Side-chain changes in a nanobody against a helix-turn-helix protein

The starting design was a nanobody with no reliably modelled position on its target, a helix-turn-helix domain-containing protein from Actinomycetes. Nothing here was measured: every structure and every effect on binding was predicted.

Target sequence: MTGKELHRVTDAMAVLSLSRSVIYEQLRSGRLRSVRVGRTRLIPASAIAEHIALLEREAADTDDYRAAS

Starting nanobody: QVQLQESGGGLVQAGGSLRLSCAASGTISEDSTMGWYRQAPGKEREFVAAIAGNGFAVYADSVKGRFTISRDNAKNTVYLQMNSLKPEDTAVYYCAVRESDRYTAIARFYWGQGTQVTVSS

A model of the two together, with the target as the first chain:
Amino acid sequence: MTGKELHRVTDAMAVLSLSRSVIYEQLRSGRLRSVRVGRTRLIPASAIAEHIALLEREAADTDDYRAAS
Amino acid sequence: QVQLQESGGGLVQAGGSLRLSCAASGTISEDSTMGWYRQAPGKEREFVAAIAGNGFAVYADSVKGRFTISRDNAKNTVYLQMNSLKPEDTAVYYCAVRESDRYTAIARFYWGQGTQVTVSS
């Protein structure tokens, strides 16, 4: 069970705080990994963790440029 | 403005346990995700765990099964129960609140000052 958990897009939307359309943009661009089990798209827990780390790095870079308006 | 205060760090022998707490002051949105990161000397900060407002939690592979993140929304407080600690868990642990624009994936992170966890062999 550990390390193999698969989640629905709606779970990823909750923990990533992103709309469905933005989640699919992240999937299309490769920034968020997914798998298919039958006809269902699921997102590994590891993919969510990697995506959170990616967003953290990007936020730190943005703070260096003072991008807040 | 969100301010974060960690507590619960310290020195513990390998195999031991610690429980970290982090209280957020100020206003955080219901969409905010709370989490823990750590940074060992000479290494980059790494993700440990995050928990959404609805309780859904995600863990880094290196801590899964040993660490448990939890959240008390009434107190705006996140906890990290760390069991079976190893010397390689030694690091400064940072609490974070992530607020993001749901429609652009632009995120802002608020960070605590960190709490030292040292695991002796």
């Amino acid at each position: 069970m550990t390390g193999k958990e698969l989640h629905r897009v709606t779970d990823a939307m909750a923990v990533l705080s992103l709309s469905r359309s933005v989640i699919y943009e992240q999937l299309r661009s490769g920034r968020l990994r997914s798998v298919r089990v039958g006809r269902t798209r699921l997102i590994p827990a590891s993919a969510i963790a990697e995506h959170i780390a990616l967003l953290e790095r990007e936020a730190a870079d943005t703070d260096d440029y003072r991008a807040a308006s | 403005q969100v301010q974060l205060q960690e507590s619960g760090g310290g020195l513990v022998q390998a195999g031991g346990s610690l429980r970290l707490s982090c209280a957020a002051s100020g206003t955080i949105s219901e969409d905010s995700t709370m989490g823990w990161y750590r940074q060992a000397p000479g290494k980059e900060r790494e993700f440990v765990a995050a928990i959404a407002g609805n309780g859904f939690a995600v863990y880094a592979d290196s801590v899964k099964g040993r660490f448990t993140i939890s959240r008390d929304n009434a107190k705006n407080t996140v906890y990290l129960q760390m069991n079976s600690l190893k010397p390689e868990d030694t690091a400064v642990y940072y609490c974070a609140v992530r607020e993001s624009d749901r429609y652009t994936a632009i995120a802002r992170f608020y960070w605590g000052q960190g709490t030292q966890v040292t695991v002796s062999s």

Residues were numbered sequentially along each chain, not by an antibody scheme. Each variant was made from the best design so far, called the parent sequence, and compared with it.

Asn54Thr, in the nanobody's CDR2 loop, was predicted to leave binding about the same. The threonine only grazed target Ala14, apparently offering too little surface to anchor the loop. The change was not kept.

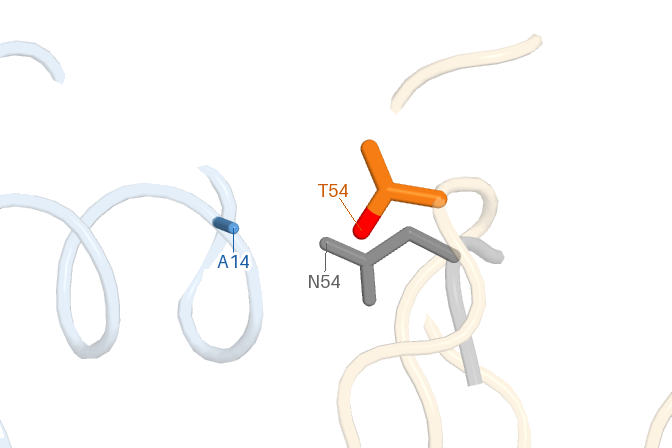
Asn54Thr near target Ala14, with the old side chain in gray, the new one in orange and the target in blue. These views use one predicted model apiece and draw its polar contacts as dashes; a bond that most other predictions lack is treated as absent in the text.

Tyr103Ser, in CDR3, had a neutral predicted effect. The small hydroxyl side chain that replaced the ring made marginal contact with target Ser19 and Val22, and the parent sequence stood.

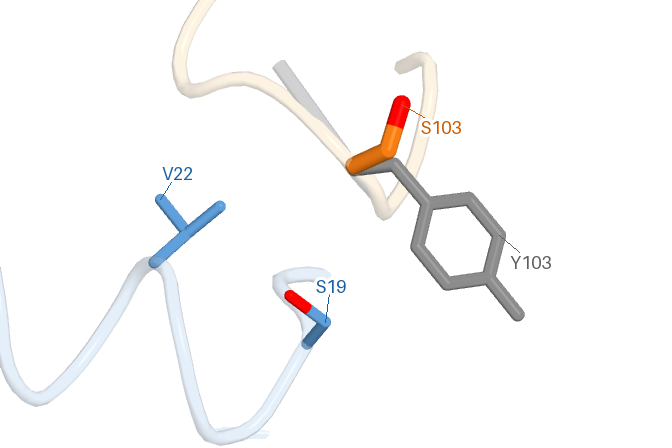
Tyr103Ser with target Ser19 and Val22.

Tyr103Gln was expected to make little difference to affinity. Although longer than serine, glutamine merely brushed target Val22. Neither polar replacement seemed to find a useful partner, and tyrosine stayed.

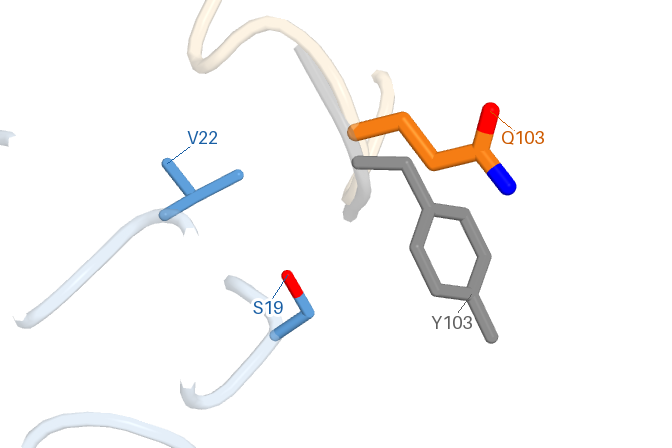
Tyr103Gln with target Ser19 and Val22.

Phe109Glu, in CDR3, was predicted to weaken binding and was discarded. It exchanged a hydrophobic ring for a negative charge, but neither parent nor variant could be placed reliably, so contacts could not explain the result.

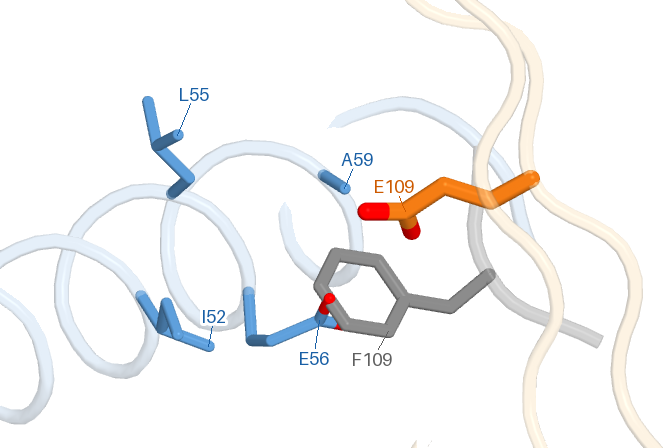
Phe109Glu with target Ile52, Leu55, Glu56 and Ala59.

Asp101Arg and Ala105Pro, made together in CDR3, were expected to enhance affinity. The nanobody now took up a defined position, with Pro105 against target Leu18 and Val22, while Arg101 had no consistent partner. Proline may have stiffened the loop while covering a hydrophobic patch, but its effect could not be separated from the charge reversal. Both changes entered the parent sequence.

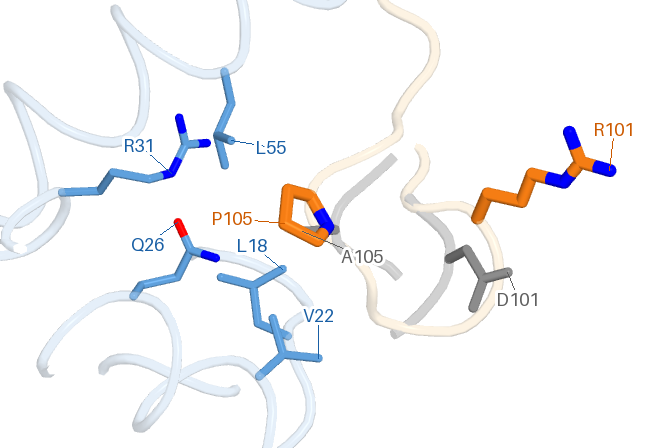
Asp101Arg and Ala105Pro with target Leu18, Val22, Gln26, Arg31 and Leu55.

For Thr33Tyr, in CDR1, the predicted effect was strongly negative. Threonine had rested against target Val15 and hydrogen-bonded to its backbone; with tyrosine, the nanobody no longer docked convincingly. The large ring probably could not fit where a short side chain reached the target's main chain. Threonine was retained.

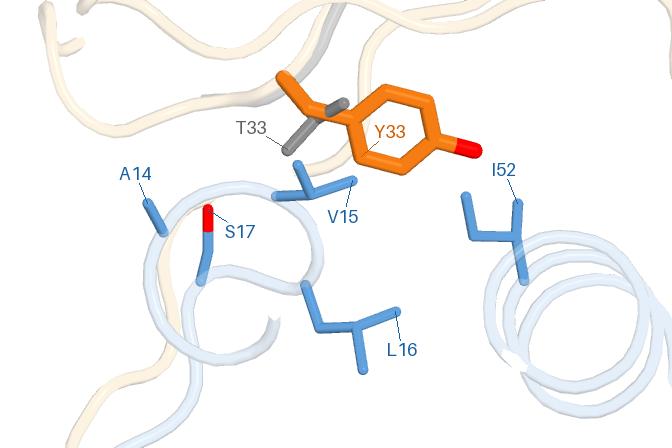
Thr33Tyr with target Ala14, Val15, Leu16, Ser17 and Ile52.

Arg98Met, in CDR3, was predicted to strengthen binding. Arginine had hydrogen-bonded to the backbone of target Leu16, whereas methionine lay against target Leu16 and Ile52, a hydrophobic pair likely to suit a flexible, uncharged side chain. Nearby, nanobody Ser100 switched its hydrogen bond from the backbone of target Ser17 to that of Leu16, and nanobody Arg102 gained contact and a main-chain hydrogen bond with target Ser19. These gains apparently outweighed the contacts lost between nanobody Phe47 and target Ile52, and between nanobody Tyr103 and target Ser17. The variant became the parent sequence.

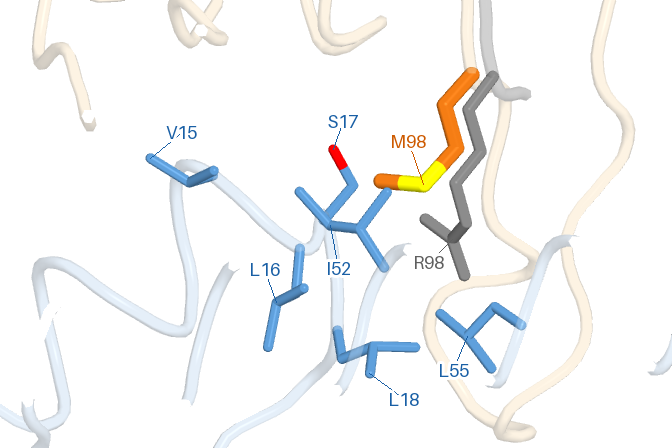
Arg98Met with target Val15 through Leu18, Ile52 and Leu55.

Asp31Asn, in CDR1, left predicted affinity essentially unchanged and was not adopted. Both residues hydrogen-bonded to target Ser17 through their own backbone, which may explain why the side-chain charge mattered little.

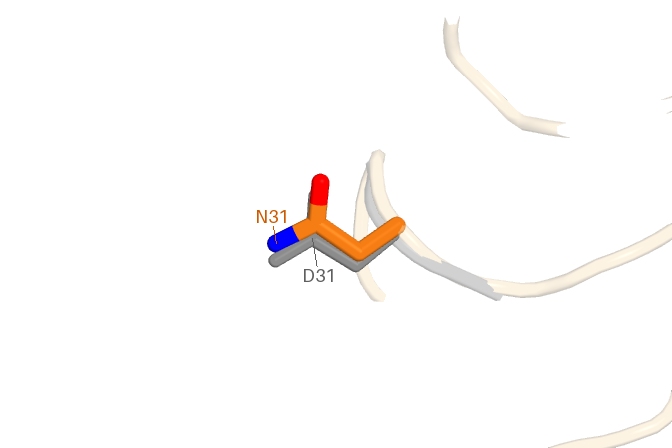
Asp31Asn, with no target residue close enough to be drawn.

Ser100Gly with Pro105Phe was expected to reduce affinity. Glycine lost serine's hydrogen bond to target Leu16 and most of its contact with Ser17. Proline had lain against target Val22 and Gln26 in this parent, while phenylalanine met Gln26 and Arg31. Nanobody Val58 and Lys64 also lost contacts. Either change could have been responsible, and neither was kept.

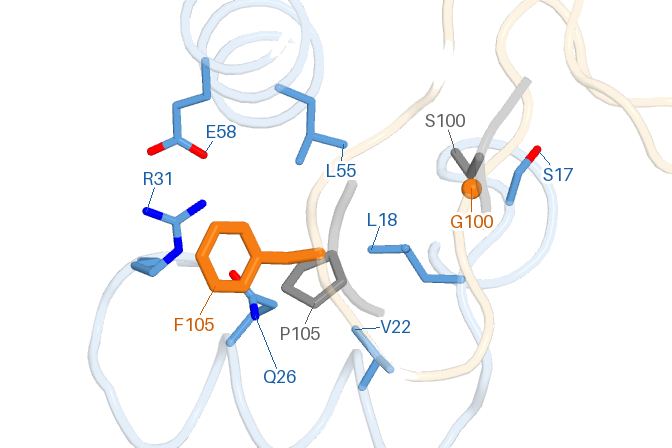
Ser100Gly and Pro105Phe with target residues including Ser17, Val22, Gln26 and Arg31.

Ser100Val, made alone, had a negative predicted effect. Valine touched target Ser17 and Leu18 but had no hydroxyl for the Leu16 backbone, and nanobody Arg102 and Tyr103 lost their packing against target Ser19. Nonpolar contact seemed a poor substitute for the hydrogen bond, and serine remained.

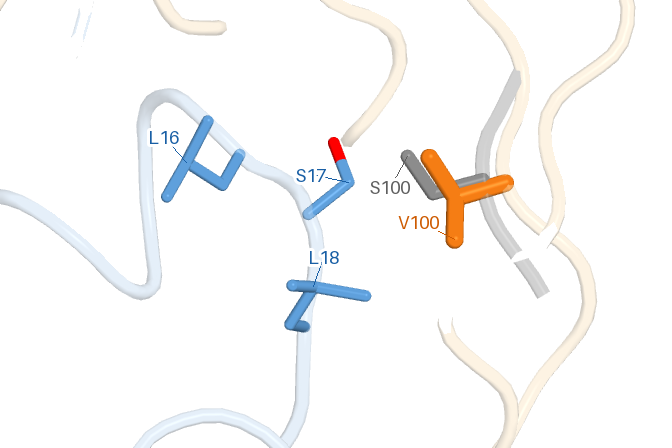
Ser100Val with target Leu16, Ser17 and Leu18.

Ala52Ile, in CDR2, was predicted to weaken binding and was set aside. Isoleucine met the same target residues as alanine, Ala14 and Val15. Although nanobody Phe47 regained contact with target Ile52, nanobody Thr33, Lys64 and Phe109 lost packing against target Val15, Glu5 and Ile52, respectively. Extra bulk at a close approach had probably shifted the wider interface.

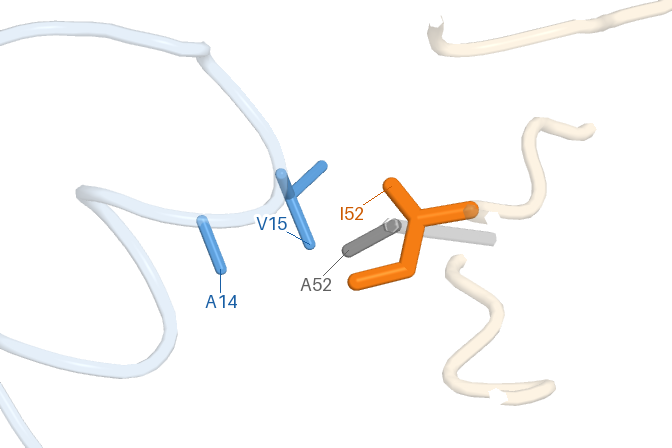
Ala52Ile with target Ala14 and Val15.

Combining Ala52Phe with Ala107Trp, in CDR3, was expected to reduce affinity sharply. Nanobody Ala52 had sat against target Ala14 and Val15, and Ala107 against target Leu55. With both enlarged, the model gave no dependable arrangement. Crowding was a plausible cause, though it could not be assigned to one ring. Both alanines stayed.

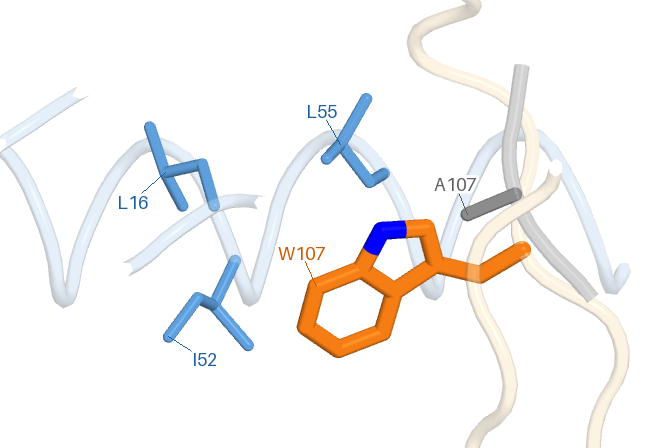
Ala107Trp with target Leu16, Ile52 and Leu55.

The predicted effect of Ala52Gly together with Arg102Gly was negative. Gly52 scarcely reached target Ala14 and Val15. Gly102 preserved the backbone hydrogen bonds to target Ser19 but lost arginine's packing there, while nanobody Met98 left target Ile52 and Ser100 shifted its bond from target Leu16 to Ser17. Removing side chains may have cost both surface and loop rigidity. The pair was dropped.

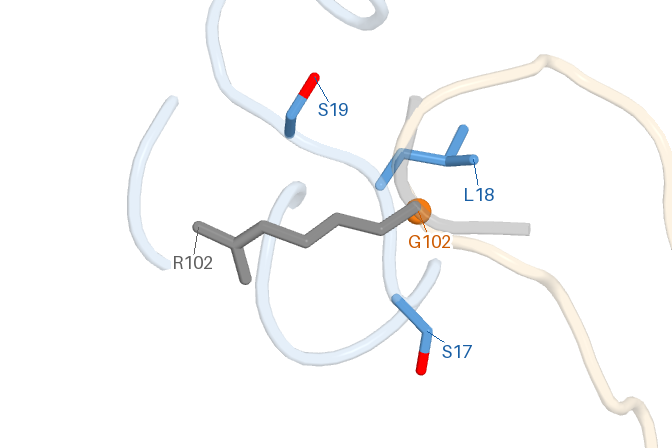
Arg102Gly with target Ser17, Leu18 and Ser19.

Phe56His, in CDR2, was predicted to strengthen binding greatly. Phenylalanine had contacted target His7, Asp11 and Val15. Histidine gave up Val15, stayed against His7 and Asp11, and added a hydrogen bond to His7, suggesting that a polar ring better matched this polar patch. Elsewhere, nanobody Arg101 now lay against target Tyr65 and Ala68 and hydrogen-bonded to the Tyr65 backbone. The change was carried into the parent sequence.

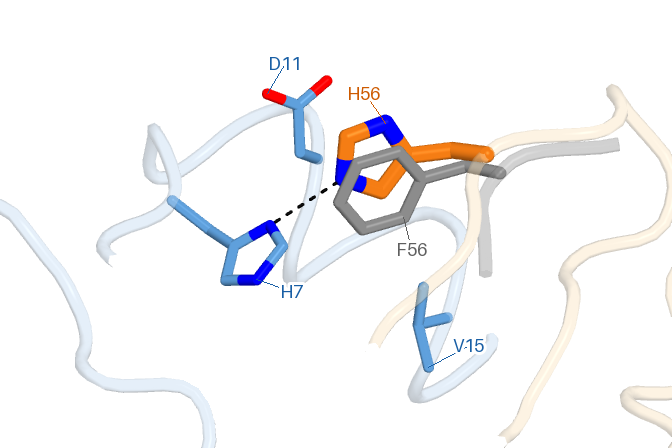
Phe56His with target His7, Asp11 and Val15.

A variant carrying Arg102Tyr and Pro105Lys was expected to have reduced affinity. Tyrosine still touched target Ser19 but lacked the backbone hydrogen bonds, and lysine made no lasting contact where proline had met target Val22 and Gln26. Nanobody Met98, Ser100 and Arg101 also lost interactions, which suggested a rearranged CDR3. Neither change was retained.

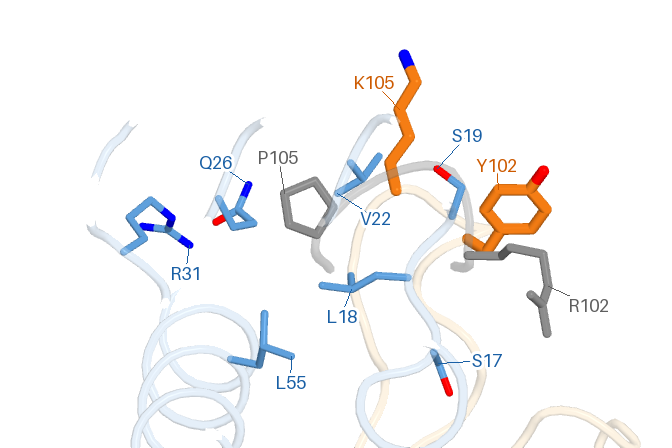
Arg102Tyr and Pro105Lys with target residues including Ser19, Val22 and Gln26.

Ser100Asp was predicted to weaken binding severely. Aspartate lost the hydrogen bond to target Leu16 and hardly touched Ser17. Unlike serine, a carboxylate cannot donate a hydrogen bond to a backbone carbonyl, and its charge may have added a penalty. Nanobody Met98 lost contact with target Ile52, as did Arg101 with target Tyr65. New contacts from nanobody Thr33, Tyr37 and Phe47 evidently did not compensate, and the change was rejected.

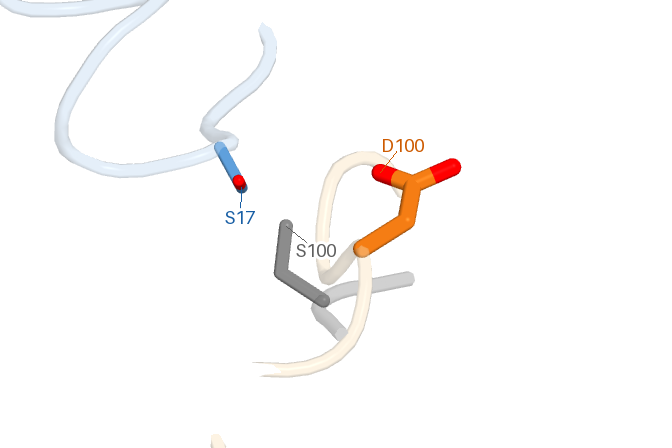
Ser100Asp with target Ser17, the parent nanobody overlaid on the variant's pose.

The best design overall carried Phe56His, Arg98Met, Asp101Arg and Ala105Pro. It had a confidently modelled interface and was predicted to bind far better than the starting design.

Final nanobody: QVQLQESGGGLVQAGGSLRLSCAASGTISEDSTMGWYRQAPGKEREFVAAIAGNGHAVYADSVKGRFTISRDNAKNTVYLQMNSLKPEDTAVYYCAVMESRRYTPIARFYWGQGTQVTVSS

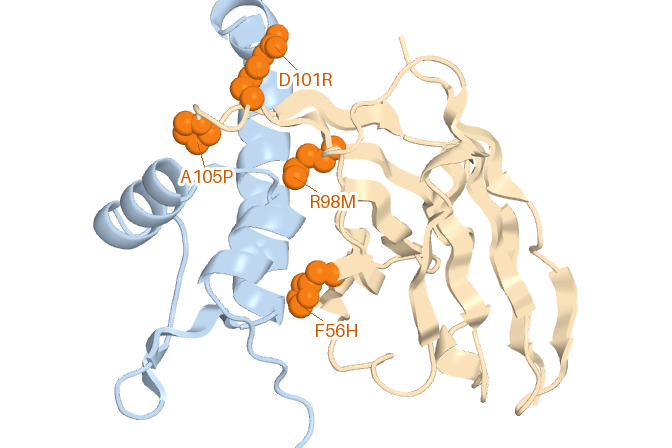
The final complex, with the target in pale blue, the nanobody in pale orange and the side chains that differ from the start as orange spheres.

The predictions favored a binder that fitted closely along target Ala14 through Ser19 and hydrogen-bonded to its backbone. On the nanobody, this meant short hydroxyl side chains at Thr33 and Ser100, a small methyl group at Ala52, and the main chain of Arg102 paired with target Ser19. Nonpolar residues covered the neighboring surface: Met98 on target Leu16 and Ile52, Pro105 on target Val22, and Ala107 and Phe109 around target Leu55.

Around this core, the models favored polar partners: nanobody His56 with target His7, Arg101 with the backbone of target Tyr65, and salt bridges from framework Arg45 and Lys64 to target Glu56 and Glu5, respectively. The changes tried at nanobody positions 31, 54 and 103 made little difference. The predictions disfavored added bulk at nanobody positions 33 and 52, loss of the hydroxyl at 100, and a negative charge at 100 or 109.